The site on this DUF305 domain-containing protein posed a problem of mixed chemistry. Its helices placed lysines and glutamates beside small glycine and alanine residues and aliphatic side chains, so a binder had to cover nonpolar surface while accommodating charges of both signs. The binder was a nanobody (VHH), and both chains are numbered sequentially. All structures and binding outcomes here were computed, and none came from an assay.

Target sequence: MKKSQMALLSLLVVMPLTGMAQKAEMNMTHNMPDSPASKEYMAGMQKMHHNMMAAMKEQDPDRAFASGMAEHHKGAIAMAETELKYGKDPEMRKMAQEIIKAQKGEIEQLEKWLQK

Starting nanobody: QVKLEESGGGSVQAGGSLRLSCAASGHISSLYTMGWFRQVPGKEREGVARIGTLYGKTWYADSVRDRFTISQDNAKNTVYLQMNSLKLEDTAIYYCTLDGIFYPDGVSEDAVWGQGTQVTVSS

Predicted structure:
Amino acid sequence: MKKSQMALLSLLVVMPLTGMAQKAEMNMTHNMPDSPASKEYMAGMQKMHHNMMAAMKEQDPDRAFASGMAEHHKGAIAMAETELKYGKDPEMRKMAQEIIKAQKGEIEQLEKWLQK
Amino acid sequence: QVKLEESGGGSVQAGGSLRLSCAASGHISSLYTMGWFRQVPGKEREGVARIGTLYGKTWYADSVRDRFTISQDNAKNTVYLQMNSLKLEDTAIYYCTLDGIFYPDGVSEDAVWGQGTQVTVSS
């Protein structure tokens, strides 16, 4: 349940290869308000994308998954932290806190596995 | 258990500068946030500045933005607060914190707190 919802969000961020993905990225750039939150969301997305592409150069598919997914989760946590910095809605702030907690645990497992 | 060692406080004339340090030791995850809160006697604590290991994100209270700079030395698990152009209203006890989550309006229940460092600004 919860992991499926997170995977869907990361697929939107990670799949820049289709025309729809390119249009979404262009629309975000051209139509996004110049708020501090929007700038911070975009900066985090760029760092996540860079790190995931580097991580997925692993030749072993299990290592590529673990490394790439750890970087994906870090991007999700950064997004949630930006929400806690600028967001005011209690429901969304609570969801951000839950995302951080759950995904920090998964990052620890992925990174520990990678060090074997 | 995490411990925080604070240093760098003291007295300075208005317009002057001070630099606070806070070093964390013990078992620390790779993802954490450190920063400072301050408290004027008789008032509630307020956040001053925060910095996180994840992407080096920073936050500053509006009252200190552009005057204070937070930075980190990840090799030493140490954060620094450079306080420039100090004002009388910056006089407070400054508490270092370490937390796993970033809140602009507070810290989690699991936050670790330093013992506090007095900063006094005089005219």

Each candidate was built on the best design so far, called the reference, and compared with it. Edits always refer to the binder.

## Candidate 1: L54E and I101W

The binder carrying L54E and I101W was predicted to underperform the reference, and neither edit was kept. Originally, L54 in CDR2 lay against target K74, I77 and A78, and I101 in CDR3 against target I100. The candidate could not be placed reliably, so its contacts were unknown. A charge on a largely nonpolar patch or an oversized ring could each have been responsible.

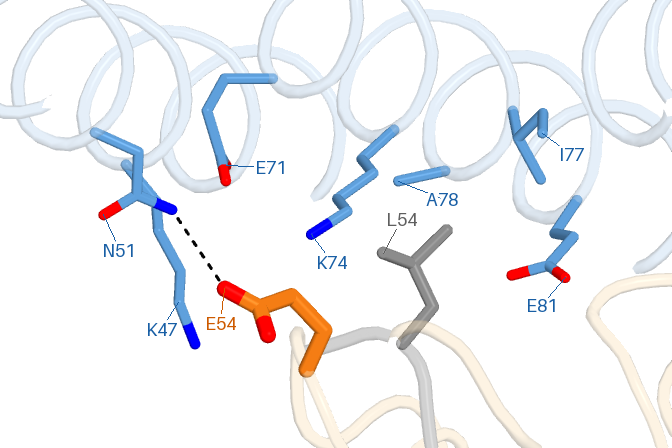
L54E is shown near target K74, I77 and A78, with the old side chain gray, the new one orange and target residues blue. These views use one predicted model apiece and draw its polar contacts as dashes; the text counts only contacts that most of the models share.

## Candidate 2: F102Y

Predicted binding with F102Y held about level, and the reference stayed. The CDR3 phenylalanine had rested on target E81, whereas tyrosine rested on Q97. Binder K57 gained packing with target E40, while binder Y55 lost its hydrogen bond to the G75 backbone and Y103 its packing with Q97. The added hydroxyl appeared to rearrange contacts without net benefit.

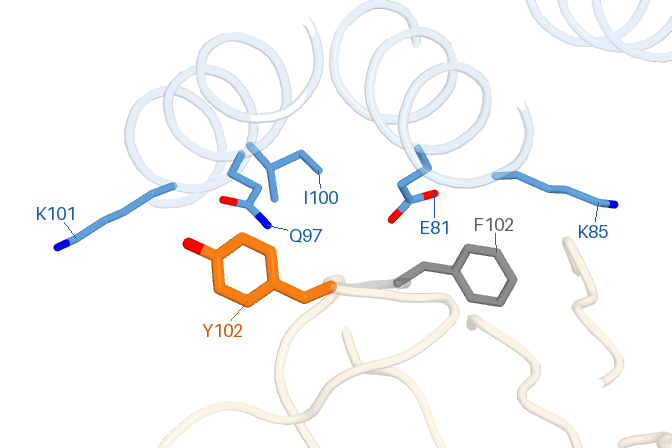
F102Y is shown with target E81, K85 and Q97.

## Candidate 3: Y55W and P104G

After Y55W and P104G, modelled binding was essentially unchanged, and neither was adopted. In CDR2, tryptophan covered target G44, K47, G75 and A78 as tyrosine had, and added K74, but lacked the hydrogen bonds to K47 and G75. In CDR3, P104 had lain against target L84 and K85, whereas glycine only grazed K85. Binder K57 also lost its salt bridge to E40. A large ring seemed acceptable at position 55, although the two edits may have offset each other.

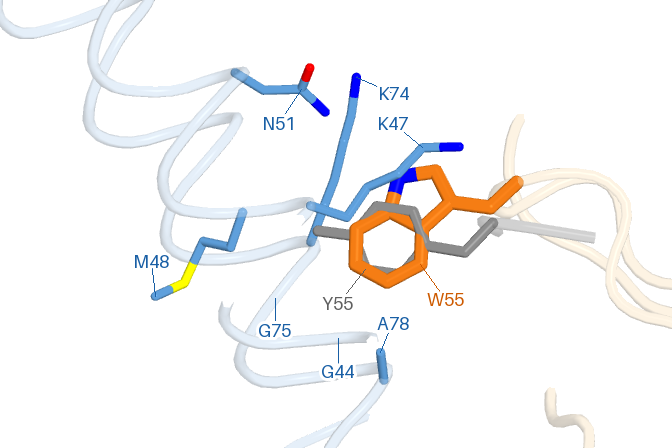
Y55W is shown with target G44, K47, K74, G75 and A78.

## Candidate 4: G52S and G100E

The binder with G52S and G100E outperformed the reference in predicted binding and replaced it. In CDR2, G52 had made no steady contact, while serine hydrogen-bonded to target E81. In CDR3, glutamate kept the backbone hydrogen bond from position 100 to target K104 and added a salt bridge to it. Binder K57 gained packing with E81 and T82 but lost its bond to the A78 backbone, and Y55 lost its contacts with G75. Each edit gave a charged target residue a complementary partner, but their separate contributions were not resolved.

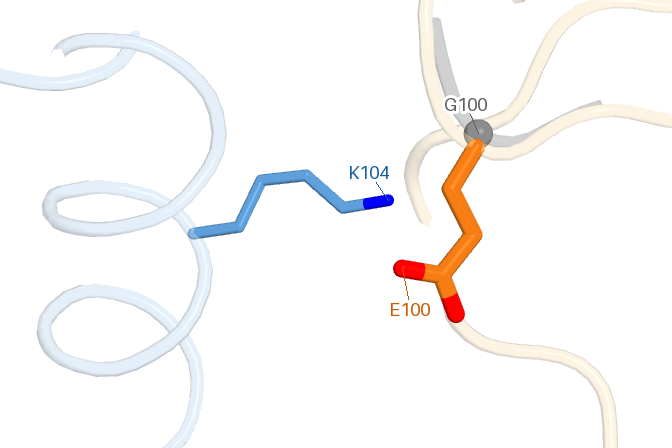
G100E is shown with target K104.

## Candidate 5: Y103L

Computed binding with Y103L improved, and this candidate became the reference. The CDR3 tyrosine had leaned on target Q97, and leucine reached both Q97 and L84. A branched aliphatic side chain plausibly suited the neighboring target leucine better than a phenol did.

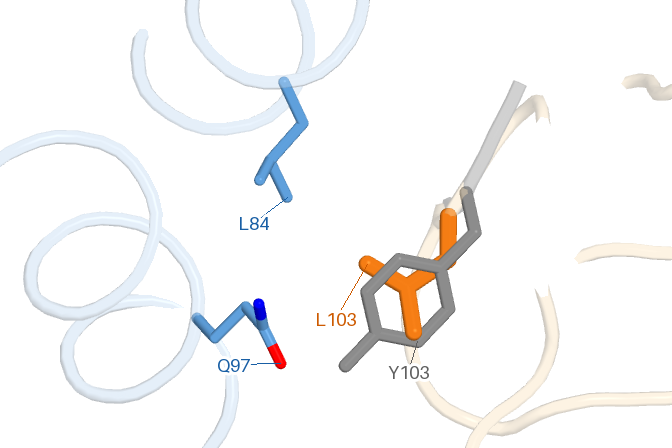
Y103L is shown with target L84 and Q97.

## Candidate 6: L31I

Binding after L31I was predicted to be stronger, and the edit was carried forward. This CDR1 residue lay against target K104 and formed a backbone hydrogen bond to it both before and after. Nearby, binder S29 gained a hydrogen bond to K104, while binder L103 lost its packing with L84. Branching closer to the backbone may have settled CDR1 around the lysine, since the edited residue's own contacts did not explain the gain.

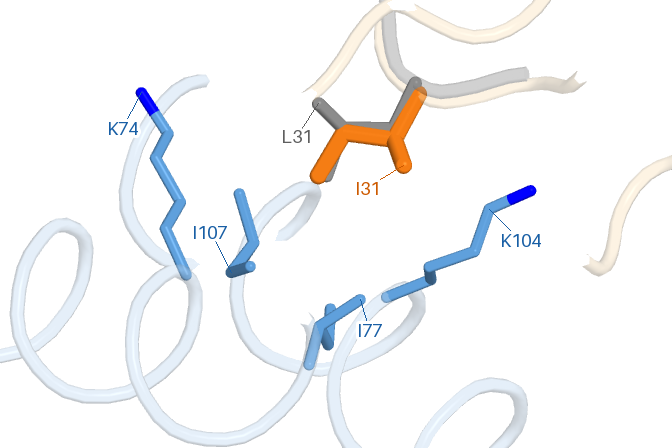
L31I is shown with target K74, I77, K104 and I107.

## Candidate 7: Y55L

The Y55L binder was predicted to fall short of the reference and was set aside. Tyrosine had covered target G44, K47 and A78, but leucine made only glancing contact with them. Glycine and alanine leave a shallow surface on a helix, which a broad ring probably filled better than a shorter, branched side chain.

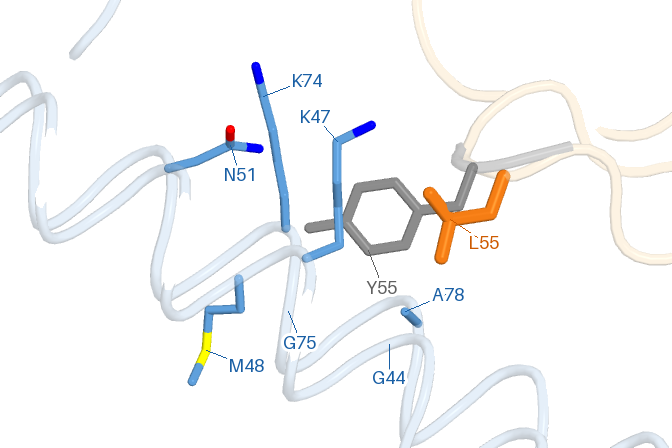
Y55L is shown with target G44, K47 and A78.

## Candidate 8: Y55Q

Modelled binding with Y55Q worsened, so tyrosine remained. Glutamine retained contact with target K47 but left G44 and A78 uncovered. With leucine and glutamine both falling short, the position appeared to need the size and flat face of a ring.

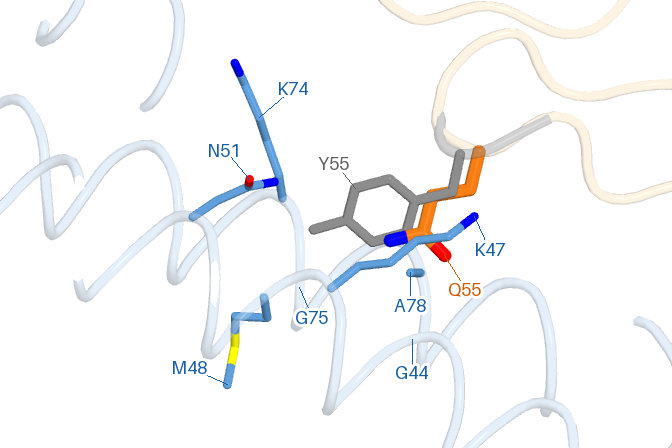
Y55Q is shown with target G44, K47 and A78.

## Candidate 9: I101G

After I101G, predicted binding was greatly reduced, and the edit was rejected. In the reference, I101 nestled against target Q97, I100 and K101, whereas glycine merely brushed K104. Binder L54 also lost contact with A78, and new packing by binder I31 on I107 and K57 on E40 and A78 did not compensate. Removing the side chain probably cost nonpolar burial and may have loosened CDR3.

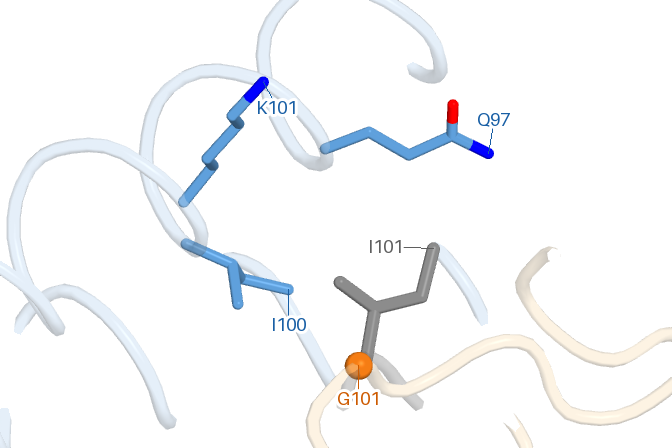
I101G is shown with target Q97, I100 and K101.

## Candidate 10: I31V and D105L

The binder carrying I31V and D105L was predicted to bind far less well than the reference, which was retained. Valine preserved the contacts of I31 with target K104 and added I77. In CDR3, D105 had formed a salt bridge with target R93, while leucine found no steady partner. Elsewhere, binder S30 and Y55 gained hydrogen bonds to E111 and G75, while K57 and I101 lost packing with T82 and Q97, respectively. The missing salt bridge was a plausible cause, though neither edit was tested alone.

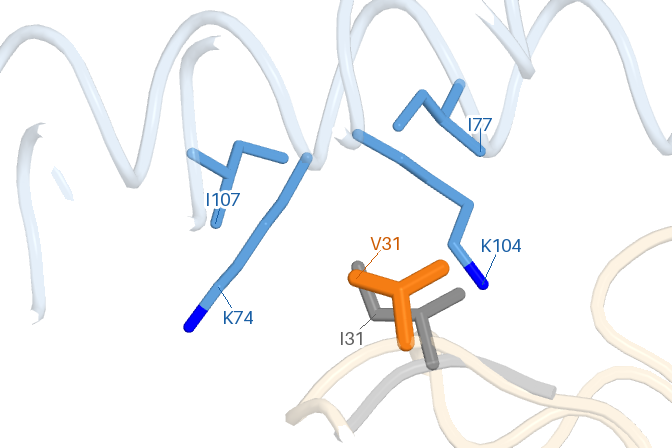
I31V is shown with target I77 and K104.

## Candidate 11: S30D and D105F

Computed binding with S30D and D105F declined, and both were discarded. S30 in CDR1 had only skimmed target E111, and aspartate put a like charge close to it. Phenylalanine gave up the salt bridge from D105 to target R93 and made marginal contact with L84, K85 and R93, although binder L103 regained L84. Repulsion, the lost ion pair or both could have accounted for the decline.

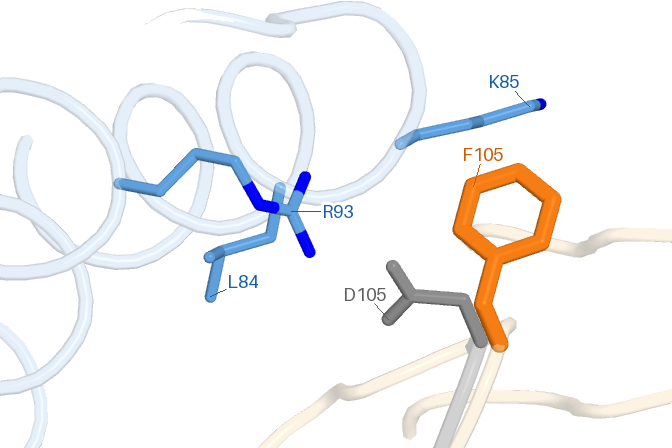
D105F is shown with target L84, K85 and R93.

## Candidate 12: F102M

Binding after F102M was predicted to be much weaker, and phenylalanine stayed. In this reference, the ring lay across target E81 and K85, while methionine reached only E81. Binder S29 lost its hydrogen bond to K104, and gains by binder S30, I31 and Y55 with E111, I107 and G75 did not make up the deficit. Since tyrosine had been tolerated earlier, a rigid aromatic ring seemed to matter here.

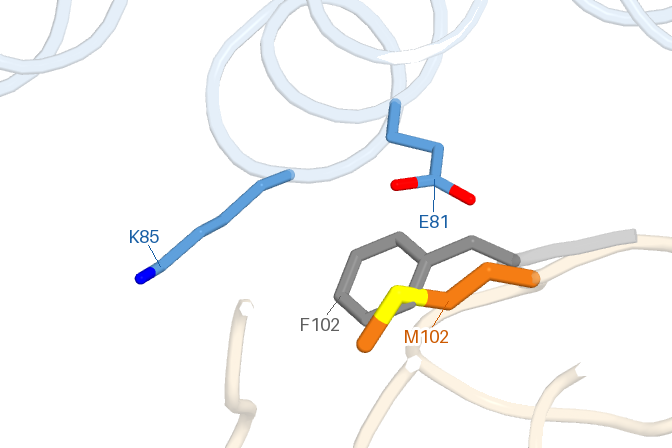
F102M is shown with target E81 and K85.

## Candidate 13: I31T and F102E

The binder with I31T and F102E fell far below the reference in predicted binding and was not kept. Threonine retained the backbone hydrogen bond to target K104 but exchanged packing for a side-chain hydrogen bond. Glutamate at 102 lost target K85 and sat against E81, another acid. Binder K57 formed a salt bridge with E81 but lost its packing there and its contacts with T82. Losing the ring was consistent with the F102M result, although I31T may also have contributed.

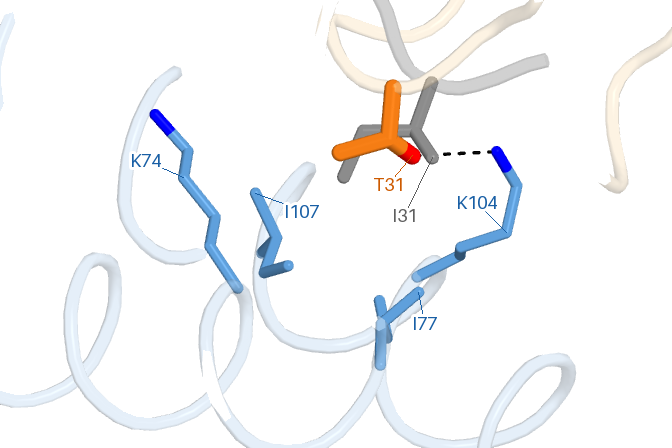
I31T is shown with target I77 and K104.

## Candidate 14: Y55D and P104I

Modelled binding with Y55D and P104I worsened sharply, leaving the reference in place. Y55 had covered target G44, K47 and A78, and P104 had rested on L84. No dependable binding geometry emerged for the candidate. A short, charged aspartate was unlikely to replace the ring, and removing proline may have altered CDR3, but the effects could not be separated.

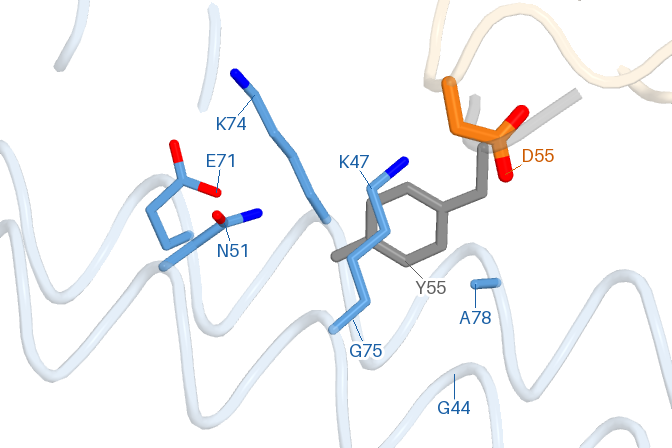
Y55D is shown with target G44, K47 and A78.

## Candidate 15: L103A

After L103A, predicted binding was reduced, so leucine was retained. By this stage L103 only lightly touched target L84, R93 and Q97, and alanine made no steady contact. Such slight contacts did not fully explain the loss. Leucine may have shielded the edge of the interface or supported the loop.

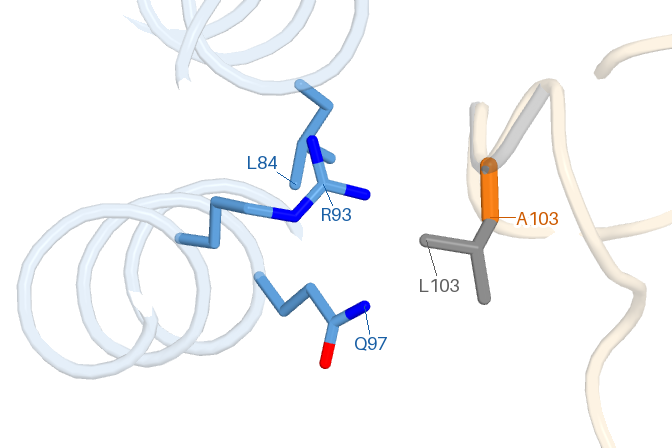
L103A is shown with target L84, R93 and Q97.

## Candidate 16: S29L

The S29L binder was predicted to trail the reference and was not adopted. The CDR1 serine had hydrogen-bonded to target K104, whereas leucine lay against E108. Trading a polar partner for the lysine for nonpolar contact with an acid was apparently unfavorable.

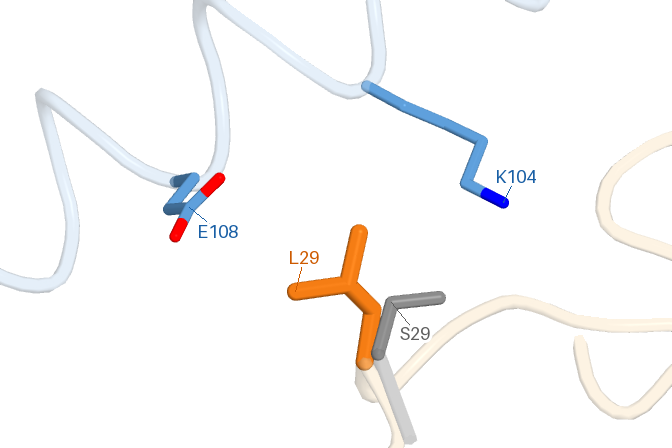
S29L is shown with target K104 and E108.

## Candidate 17: S52K

Computed binding with S52K deteriorated greatly, and serine remained. The reference had a hydrogen bond from S52 to target E81, but the candidate could not be positioned with confidence. Although lysine could in principle pair with E81, its length may have exceeded the available space, and it would have added positive charge near binder K57.

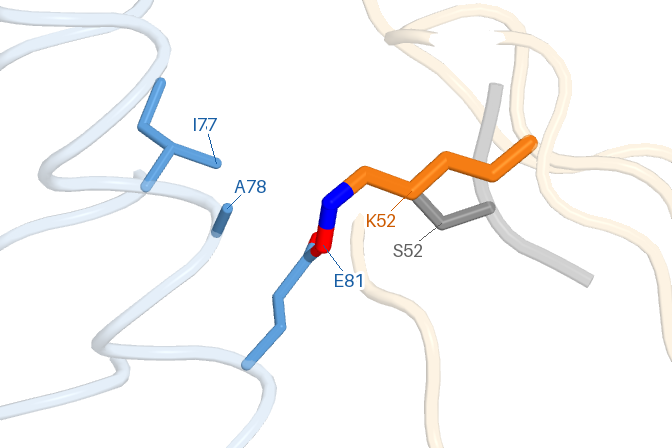
S52K is shown with target I77, A78 and E81.

## Candidate 18: S52Y

Binding after S52Y was predicted to be far weaker, and the edit was dropped. Tyrosine, like the serine that bonded to target E81, carries a hydroxyl, yet the model gave no trustworthy arrangement for this complex. Because glycine and serine had both been accommodated while lysine and tyrosine fared poorly, limited space was the simplest inference.

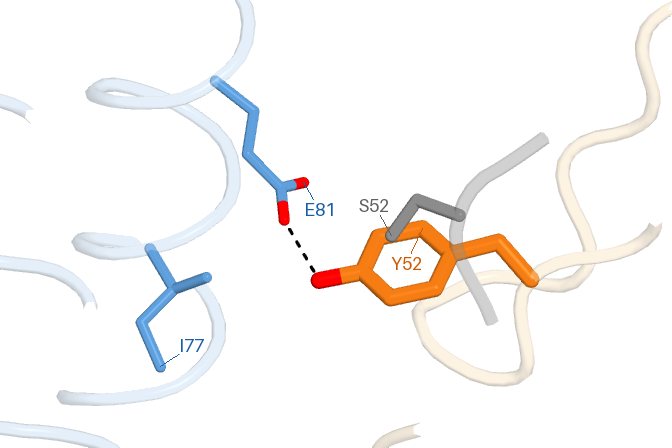
S52Y is shown with target I77 and E81.

## The resulting design

The best design was candidate 6, which combined L31I, G52S, G100E and Y103L. It was predicted to bind far better than the starting nanobody, and its interface was modelled with confidence.

Final nanobody: QVKLEESGGGSVQAGGSLRLSCAASGHISSIYTMGWFRQVPGKEREGVARISTLYGKTWYADSVRDRFTISQDNAKNTVYLQMNSLKLEDTAIYYCTLDEIFLPDGVSEDAVWGQGTQVTVSS

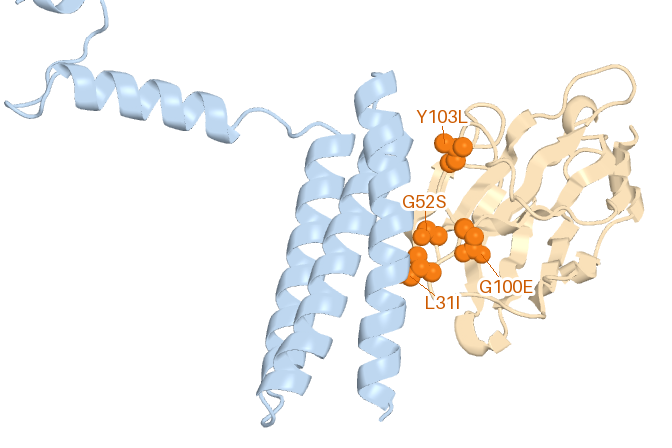
The whole final complex is shown with the target pale blue, the binder pale orange and the side chains that differ from the start as orange spheres.

## What the predictions favored

The predictions favored a binder that surrounded target K104, with a hydrogen-bonding serine at 29, isoleucine at 31 and glutamate at 100. At target E81, they favored a small hydrogen-bonding residue at 52, although serine there and glutamate at 100 were only introduced together. The best design also kept salt bridges from binder K57 to target E40 and from binder D105 to target R93, along with a backbone hydrogen bond from binder T58 to target K85.

Nonpolar coverage carried the rest of the modelled interface. It favored aromatic rings at binder position 55, over target G44, K47 and A78, and at 102, over E81 and K85. Aliphatic side chains suited 101, against target I100, and 103, near L84 and Q97. Binder L54 and P104 completed the packing, but neither was varied alone.

The changes to avoid, on these predictions, were large residues at 52, non-aromatic replacements at 55 or 102, truncation at 101 or 103, and leucine at 29. Evidence from paired edits also argued, less firmly, against acids at 30 or 54 and against giving up the acid at 105.